A methionine on a beta strand sits in the middle of this site on an RND transporter from Hyphomicrobiales, with more methionines and an acidic loop nearby. All structures and binding effects described here are computed, and none is measured at the bench.

Target sequence: MTHNKFAAATLAFALLSSSAVLAQDAMVKGEVKKVDEAAKKITLKHDPIKSLGMDEGMTMVFRVQDPAMLKQVKAGDKVQFTAERGSDGIAITKIEKSK

Starting nanobody: QVQLVETGGGLVQPGGSLRLSCTASGFNFRNYMINWVRQAPGKGLEWLSGIIPSLGITYYADSVKGRFTISRDNAKNTLYLQMNSLQPDDTAVYFCAKASVVYPDGPTPLGELDYWGQGTQVTVSS

In silico complex, binder last:
Amino acid sequence: MTHNKFAAATLAFALLSSSAVLAQDAMVKGEVKKVDEAAKKITLKHDPIKSLGMDEGMTMVFRVQDPAMLKQVKAGDKVQFTAERGSDGIAITKIEKSK
Amino acid sequence: QVQLVETGGGLVQPGGSLRLSCTASGFNFRNYMINWVRQAPGKGLEWLSGIIPSLGITYYADSVKGRFTISRDNAKNTLYLQMNSLQPDDTAVYFCAKASVVYPDGPTPLGELDYWGQGTQVTVSS
């Protein structure tokens, strides 16, 4: 009983650190080609997305997980982003301008 | 310089099968979605099928779903359409067409198809 409390409290910090490292490897470079706020979609010319099995760069229309992301970018912007495959297709989960 | 060439059309009896090929050149084939479209006599263009590069996810129009199978071979720069259970209503000119933008949630809009092949005739008749 006492081992589980100490292990959960202390090792939980270590486990969270490991999870953060894995999430960092998913960022992909791209360029915004079009933003469609009404449709909640963004068109990106992007580098390969190996986590999704996309071994080649392409230009693709993505859904966004949070429509507020679309207010932060415009056509022509260089970006880095993450995307995930769900039951409804592929969606952007995080996006930010690159330097 | 972009070129798409369809082959494999012909005359076939109802219930028969054909495999169409579309050989591409002048662009990096593996980066682009290539689609099958047909035009029956006296009719407009009908989008039939597309396959997303790298992912291999396939889409079909309801009119051909279950009978037609799209595939691609990146090493040969070739797109295929296996057509089974052909009926007279499948009589058409069949085109392959390149899209510069991938639409992963449904049919590629016809206006997004920027380069087309010459087409190959498929005739289904007894």

That methionine is target Met60. Binder Val102, in CDR3, rests on it and pairs backbones with target Thr59 and Val61. Binder Tyr103 and Pro104 cover the same strand, while CDR2 meets target Met54 and CDR1 reaches target Glu56. Numbering is sequential along each chain. Swaps are always in the binder, the partners they touch are the target's, and each mutant is compared with the template, the best design so far.

Pro53→Ala/Val101→Ile changes a CDR2 proline that grazes Met58 and a CDR3 valine in faint contact with Thr43, Thr59 and Val61. Predicted affinity rises, and this mutant becomes the template. Ile101 settles on Thr59, plausibly thanks to its extra carbon, while Ala53 has no lasting contact. Binder Asn28 gains contacts with Asp55 and Glu56, and binder Arg30 moves its salt bridge from Glu56 to Asp55. Either swap could be responsible.

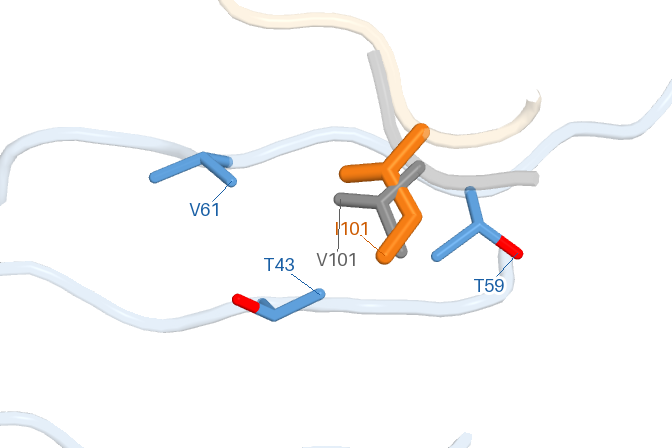
Val101→Ile beside target Thr43, Thr59 and Val61, with the old side chain gray, the new one orange and the target's residues blue. These views use one predicted model apiece and draw its polar contacts as dashes; the text follows the consensus of the predictions, so the two can differ.

Ser54→Ile/Pro107→Glu replaces a CDR2 serine that skims Leu52, Gly53, Met54 and Arg85, and a CDR3 proline with no stable partner. The pair is expected to hurt. Ile54 lies against Gly53 and Met54 and its backbone hydrogen-bonds to Arg85, but binder Leu55 comes off Met54. Glu107 stays unengaged. The cost may lie in that lost packing or in a looser CDR3 without its proline.

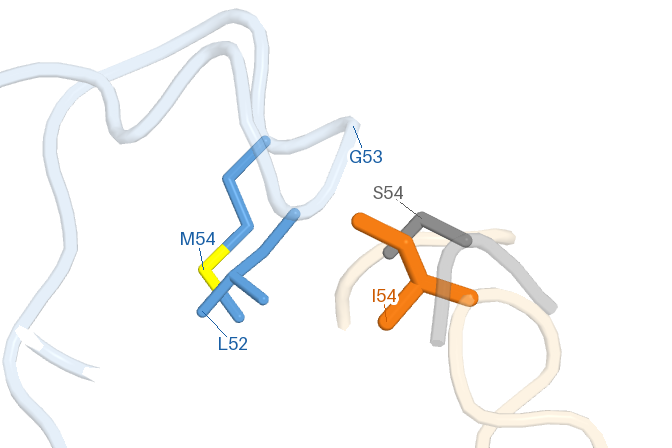
Ser54→Ile beside target Leu52, Gly53 and Met54.

Ser54→Leu/Asp105→His changes the same serine along with a CDR3 aspartate salt-bridged to Lys41 and Arg63. Predicted binding is stronger, and both swaps enter the template. His105 hydrogen-bonds to Arg63 and the backbones of Val61, Asp88 and Ile90, and nestles against Arg63, Gly89 and Ile90. Leu54 makes the same contacts Ile54 did, which hints, without proving it, that the gain comes from a ring able both to pack and to hydrogen-bond.

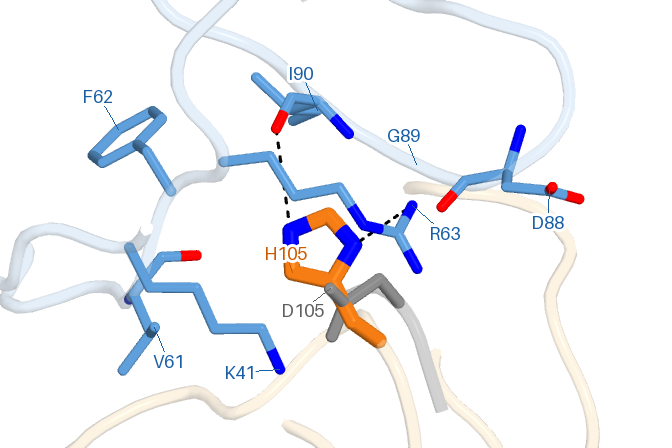
Asp105→His among target Lys41, Val61, Arg63, Asp88, Gly89 and Ile90.

Asn28→His/Ile101→Thr alters a CDR1 hydrogen bond to Asp55 and the side chain covering Thr59. Predicted affinity is about level, and the template stays. His28 bonds to Asp55 and Glu56, and Thr101 still covers Thr59. Each seems able to do its predecessor's job, though opposing effects could cancel.

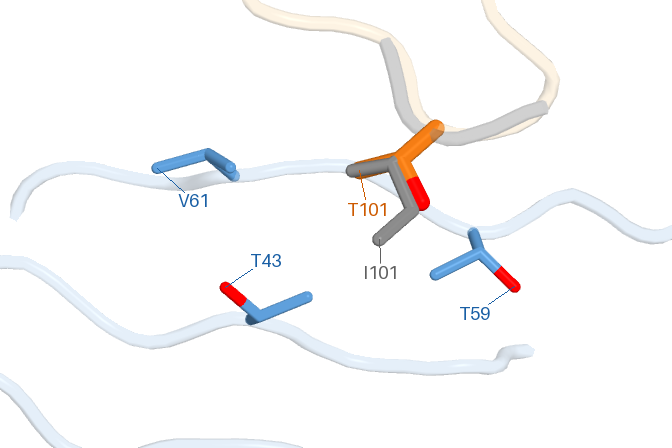
Ile101→Thr beside target Thr43, Thr59 and Val61.

In Arg30→Leu/Tyr103→Phe, the outgoing arginine hydrogen-bonds to the Gly53 backbone and the tyrosine leans on Val61. The modelled interaction gets much weaker. Phe103 keeps Val61, but Leu30 only brushes Glu56 and Met58, and binder Asn28 and Asn31 lose their bonds to Asp55. Removing a positive charge beside the acidic loop may unsettle CDR1, although the missing tyrosine hydroxyl could also matter.

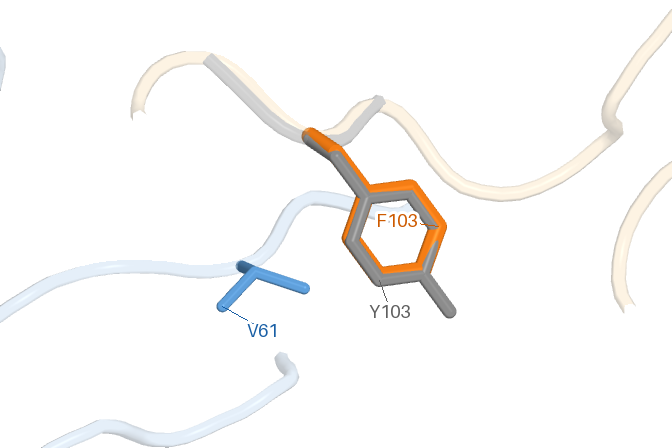
Tyr103→Phe beside target Val61.

Asn31→Tyr/Leu55→Trp/Pro104→Phe spans all three CDRs. Asn31 bonds to Asp55 and Glu56 and touches Met58, Leu55 touches Ile90, and Pro104 covers Met60 and Val61. The mutant is computed to be strongly unfavorable. Tyr31 reaches the Asp55 backbone, Trp55 spreads over Leu52, Met54, Arg85 and Ile90, and Phe104 trades Val61 for Ile90. Binder Arg30 and Leu54 lose hydrogen bonds, so the combined bulk may push neighbors out of place.

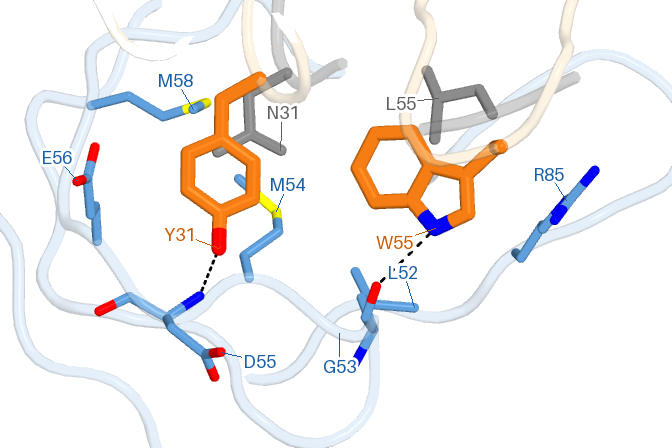
Asn31→Tyr and Leu55→Trp with target Leu52, Met54, Asp55, Glu56, Met58 and Arg85.

Leu54→Ile/Tyr103→Glu/His105→Asp changes the leucine on Gly53 and Met54, the tyrosine on Val61 and the histidine between Arg63 and Ile90. Predicted affinity falls sharply. Both acids form salt bridges with Lys41, and Asp105 also pairs with Arg63, but the histidine's backbone bonds vanish. Ile54 loses Gly53, and binder Asn31 loses its bonds to the acidic loop. Salt bridges, which compete with water, seem a poor substitute here.

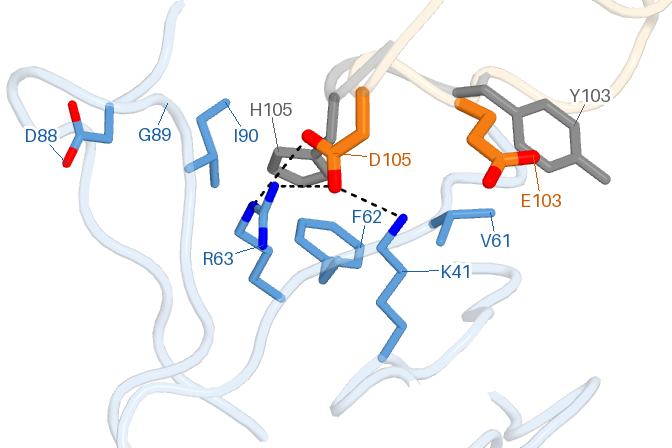
His105→Asp and Tyr103→Glu with target Lys41, Val61, Arg63 and Ile90.

Arg30→Phe/Pro104→Met replaces the arginine bonded to Gly53 and the proline over Met60 and Val61. Predicted binding is much weaker. Phe30 finds no lasting partner, and Met104 touches Met60, Phe62 and Ile90 but leaves Val61. The lost charge, the lost rigidity of proline, or both may be to blame.

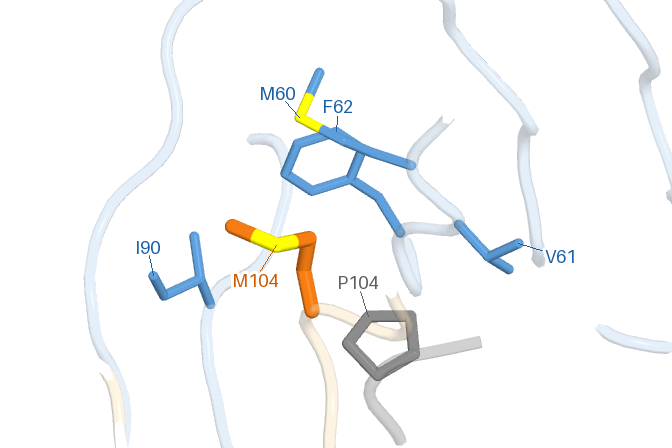
Pro104→Met with target Met60, Val61, Phe62 and Ile90.

Leu55→Phe/Ile57→Phe/Thr58→Ile lies within CDR2, where Leu55 touches Ile90, Ile57 grazes Gly89 and Thr58 has no regular partner. The modelled interaction gets stronger, and all three swaps join the template. Phe55 spans Met54, Met60 and Ile90 and takes over the backbone bond to Arg85 from binder Leu54. Phe57 covers Gly89 and Ile90, while Ile58 stays unengaged. Aromatic rings sit well against flexible methionines, so fuller coverage of this greasy patch is the likely reason, though no swap is isolated.

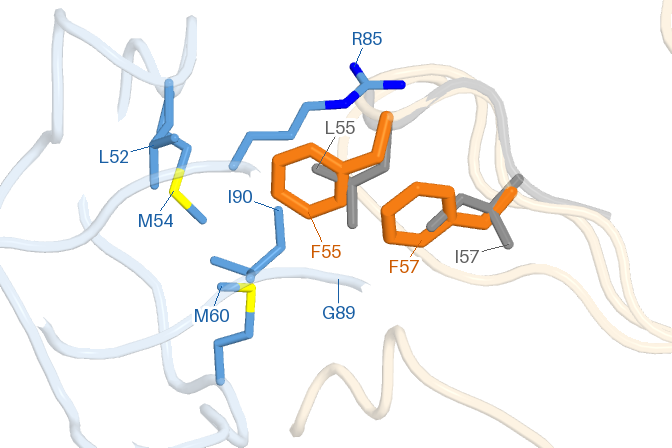
Leu55→Phe and Ile57→Phe with target Met54, Met60, Arg85, Gly89 and Ile90.

Arg30→Phe/Leu54→Val/Tyr103→Asn changes the arginine bonded to Gly53, the leucine over Gly53 and Met54, and the tyrosine on Val61. The set is computed to be unfavorable. Phe30 hardly reaches Gly53, and the shorter Val54 loses Met54. Asn103 keeps Val61, but binder Pro104 slips off it. Several small losses may add up.

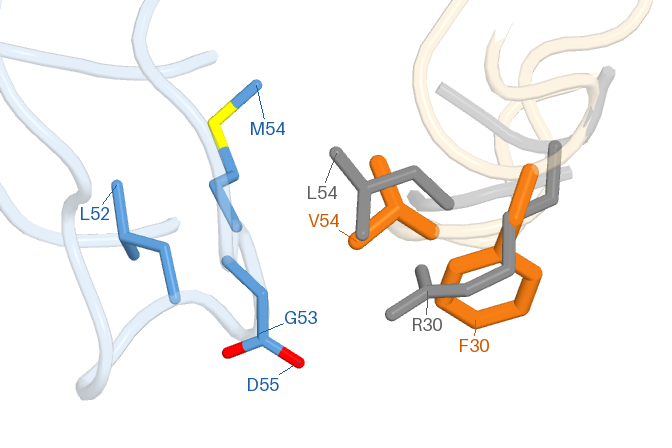
Leu54→Val and Arg30→Phe with target Leu52, Gly53, Met54 and Asp55.

Leu54→Arg/Phe55→Leu/Ile101→Leu replaces that same leucine, the ring across Met54, Met60 and Ile90, and the isoleucine on Thr59. Predicted affinity falls. Arg54 adds a salt bridge to Asp55, Leu55 keeps the ring's partners, and Leu101 adds Val61. However, binder Arg30 and His105 lose their bonds to the Gly53 and Ile90 backbones. With gains and losses mixed, the contacts give no clear explanation.

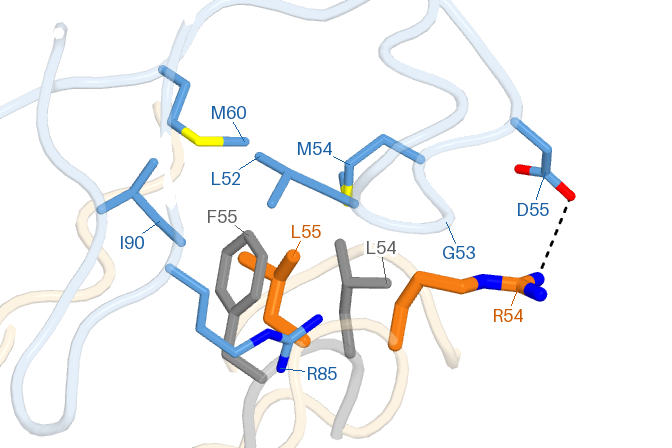
Phe55→Leu and Leu54→Arg with target Gly53, Met54, Asp55, Met60 and Ile90.

Tyr32→Phe/Phe55→Met alters a CDR1 tyrosine resting on Met58 and the ring on the methionine patch. These swaps are expected to hurt. Phe32 only skims Glu56. Met55 holds Met60 and Ile90 but gives up Met54 and the Arg85 bond, and binder Phe57 leaves Ile90. Thinner hydrophobic coverage is a plausible cause.

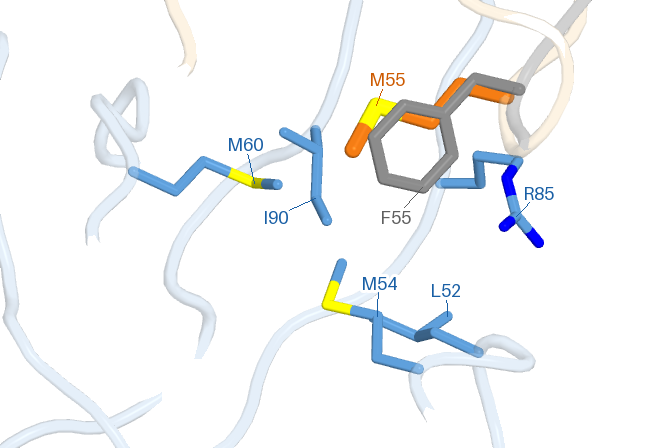
Phe55→Met with target Leu52, Met54, Met60, Arg85 and Ile90.

Phe55→Asn/Val102→Leu/Tyr103→Phe changes the same ring, the strand-pairing valine over Met58 and Met60, and the tyrosine on Val61. Predicted binding is far weaker. Asn55 retains only the backbone bond to Arg85, Leu102 keeps the pairing but loses Met58, and Phe103 stays on Val61. A small polar residue probably suits the methionine patch poorly, though the other swaps may share the blame.

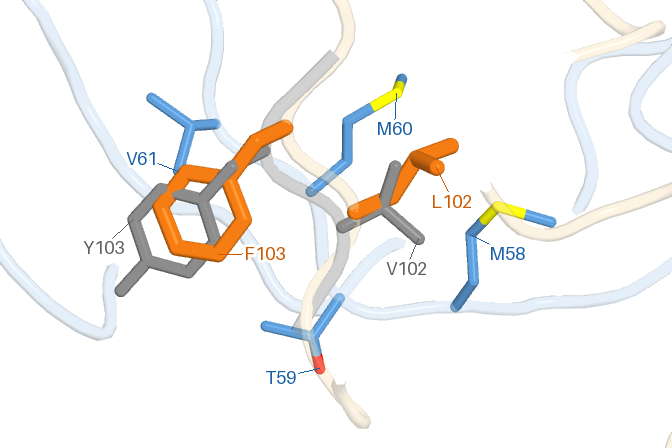
Val102→Leu and Tyr103→Phe along target Met58, Thr59, Met60 and Val61.

Asn31→Trp/His105→Asp replaces the asparagine bonded to Asp55 and Glu56 and the histidine, which in this template touches Phe62, Arg63, Gly89 and Ile90. The modelled interaction gets weaker. Trp31 lies along the acidic loop and bonds to the Gly53 backbone, which binder Arg30 releases. Asp105 bridges to Lys41 and Arg63 but lacks the ring's packing, again suggesting a poor exchange.

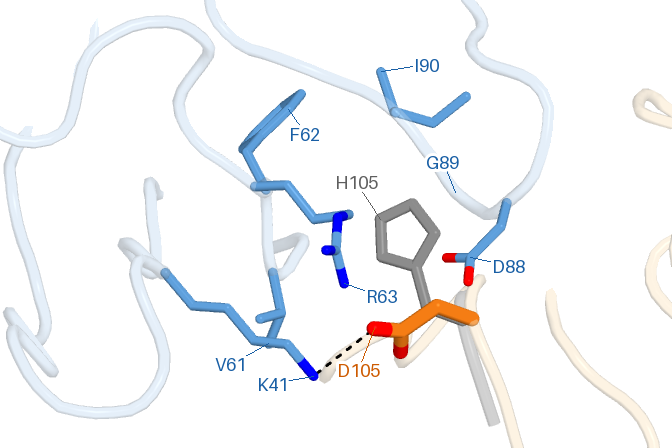
His105→Asp among target Lys41, Phe62, Arg63, Gly89 and Ile90.

Asn28→Tyr/His105→Glu changes that histidine and an asparagine now only in light contact with Asp55 and Glu56. Predicted affinity falls steeply. Tyr28 leans on Glu56, while Glu105 forms a salt bridge with Arg63 and keeps the Ile90 backbone bond, but no longer packs against Phe62 or Ile90. Binder Tyr32, Phe57 and Pro104 also lose packing, so the disturbance appears to reach every CDR.

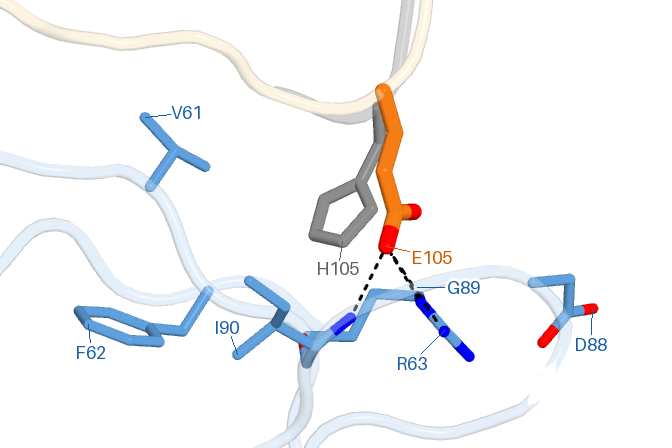
His105→Glu among target Phe62, Arg63, Gly89 and Ile90.

Asn31→Tyr/Val102→Ile alters the asparagine on Asp55 and Glu56 and the valine over Met58 and Met60. The mutant is computed to be roughly neutral, and the template is kept. Ile102 preserves the valine's contacts, perhaps because both branch at the beta carbon, a shape that suits strands. Tyr31 covers Met54, Glu56 and Met58 and bonds to the Asp55 backbone, which may offset contacts lost by binder Arg30 and Tyr32.

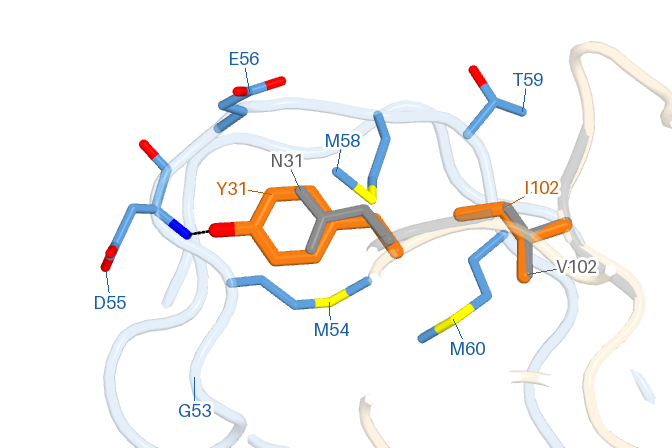
Val102→Ile and Asn31→Tyr with target Met54, Asp55, Glu56, Met58, Thr59 and Met60.

Leu54→Trp/Ile101→Tyr puts rings in place of the leucine on Gly53 and Met54 and the isoleucine on Thr59. This is expected to hurt considerably. Both keep their partners, with Trp54 adding a bond to the Gly53 backbone and Tyr101 reaching Val61. Yet binder Arg30, Asn31 and Tyr32 all lose contacts, as if the larger residues crowd CDR1 aside.

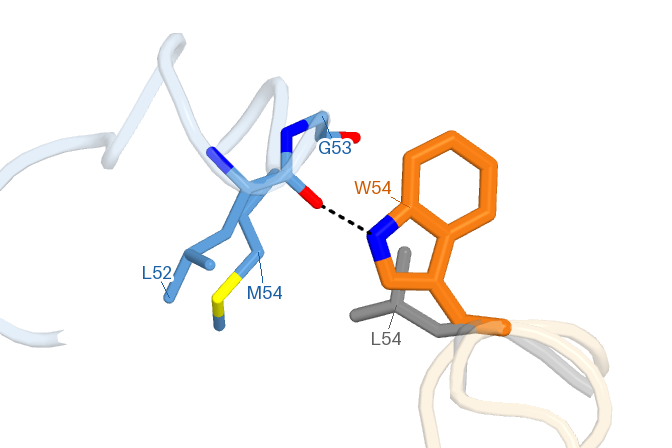
Leu54→Trp beside target Leu52, Gly53 and Met54.

Asn31→Tyr/Tyr103→Leu/His105→Val replaces the asparagine on the acidic loop, the tyrosine on Val61 and the histidine between Arg63 and Ile90. The combination is computed to be highly unfavorable. The nanobody cannot be placed reliably, so there are no new contacts to read. Since Tyr31 also occurs in a neutral mutant, suspicion falls on the CDR3 swaps.

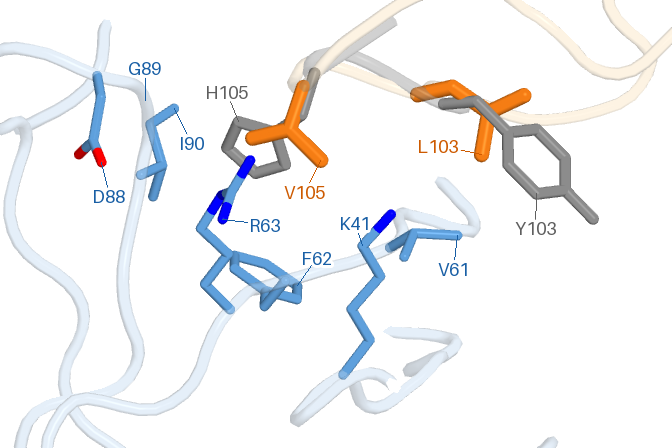
His105→Val and Tyr103→Leu with target Lys41, Val61, Arg63 and Ile90.

The best design overall carries Pro53→Ala/Ser54→Leu/Leu55→Phe/Ile57→Phe/Thr58→Ile/Val101→Ile/Asp105→His. Its predicted binding is much stronger than the starting nanobody's, and its interface is modelled with confidence.

Final sequence: QVQLVETGGGLVQPGGSLRLSCTASGFNFRNYMINWVRQAPGKGLEWLSGIIALFGFIYYADSVKGRFTISRDNAKNTLYLQMNSLQPDDTAVYFCAKASIVYPHGPTPLGELDYWGQGTQVTVSS

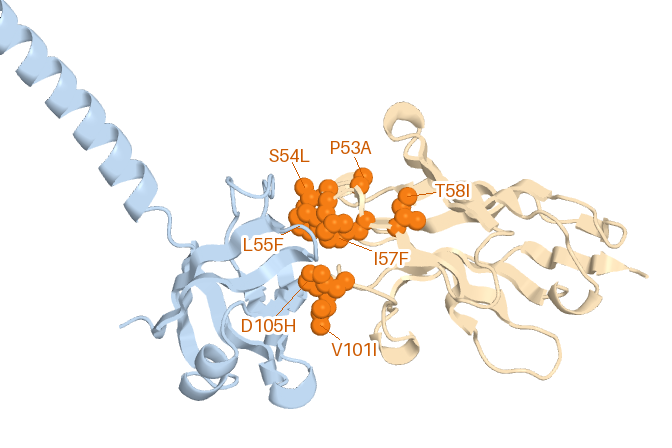
The whole final complex, with the target pale blue, the binder pale orange and side chains that differ from the start as orange spheres.

The predictions favor a binder that pairs with the target's Thr59–Val61 strand and covers the hydrophobic surface beside it. In CDR3, that means valine or isoleucine at 102, a compact residue such as isoleucine or threonine at 101, and Tyr103 and Pro104 over target Val61. At 105 they favor histidine, which packs and hydrogen-bonds between target Arg63 and Ile90. In CDR2 they favor leucine at 54 and phenylalanines at 55 and 57, together covering target Met54, Met60 and Ile90. In CDR1, Arg30 and Asn31 offer hydrogen bonds to the acidic loop, with tyrosine a possible alternative at 31, and Tyr32 covers target Met58.

Because the swaps come in groups, the warnings are inferences. The predictions argue against acids at binder 103 or 105 despite the nearby positive charges, hydrophobic replacements for Arg30, smaller or polar residues at 55, and very bulky ones at 54, 101 or 104. On this target, a new contact is often not expected to pay for the established ones it displaces.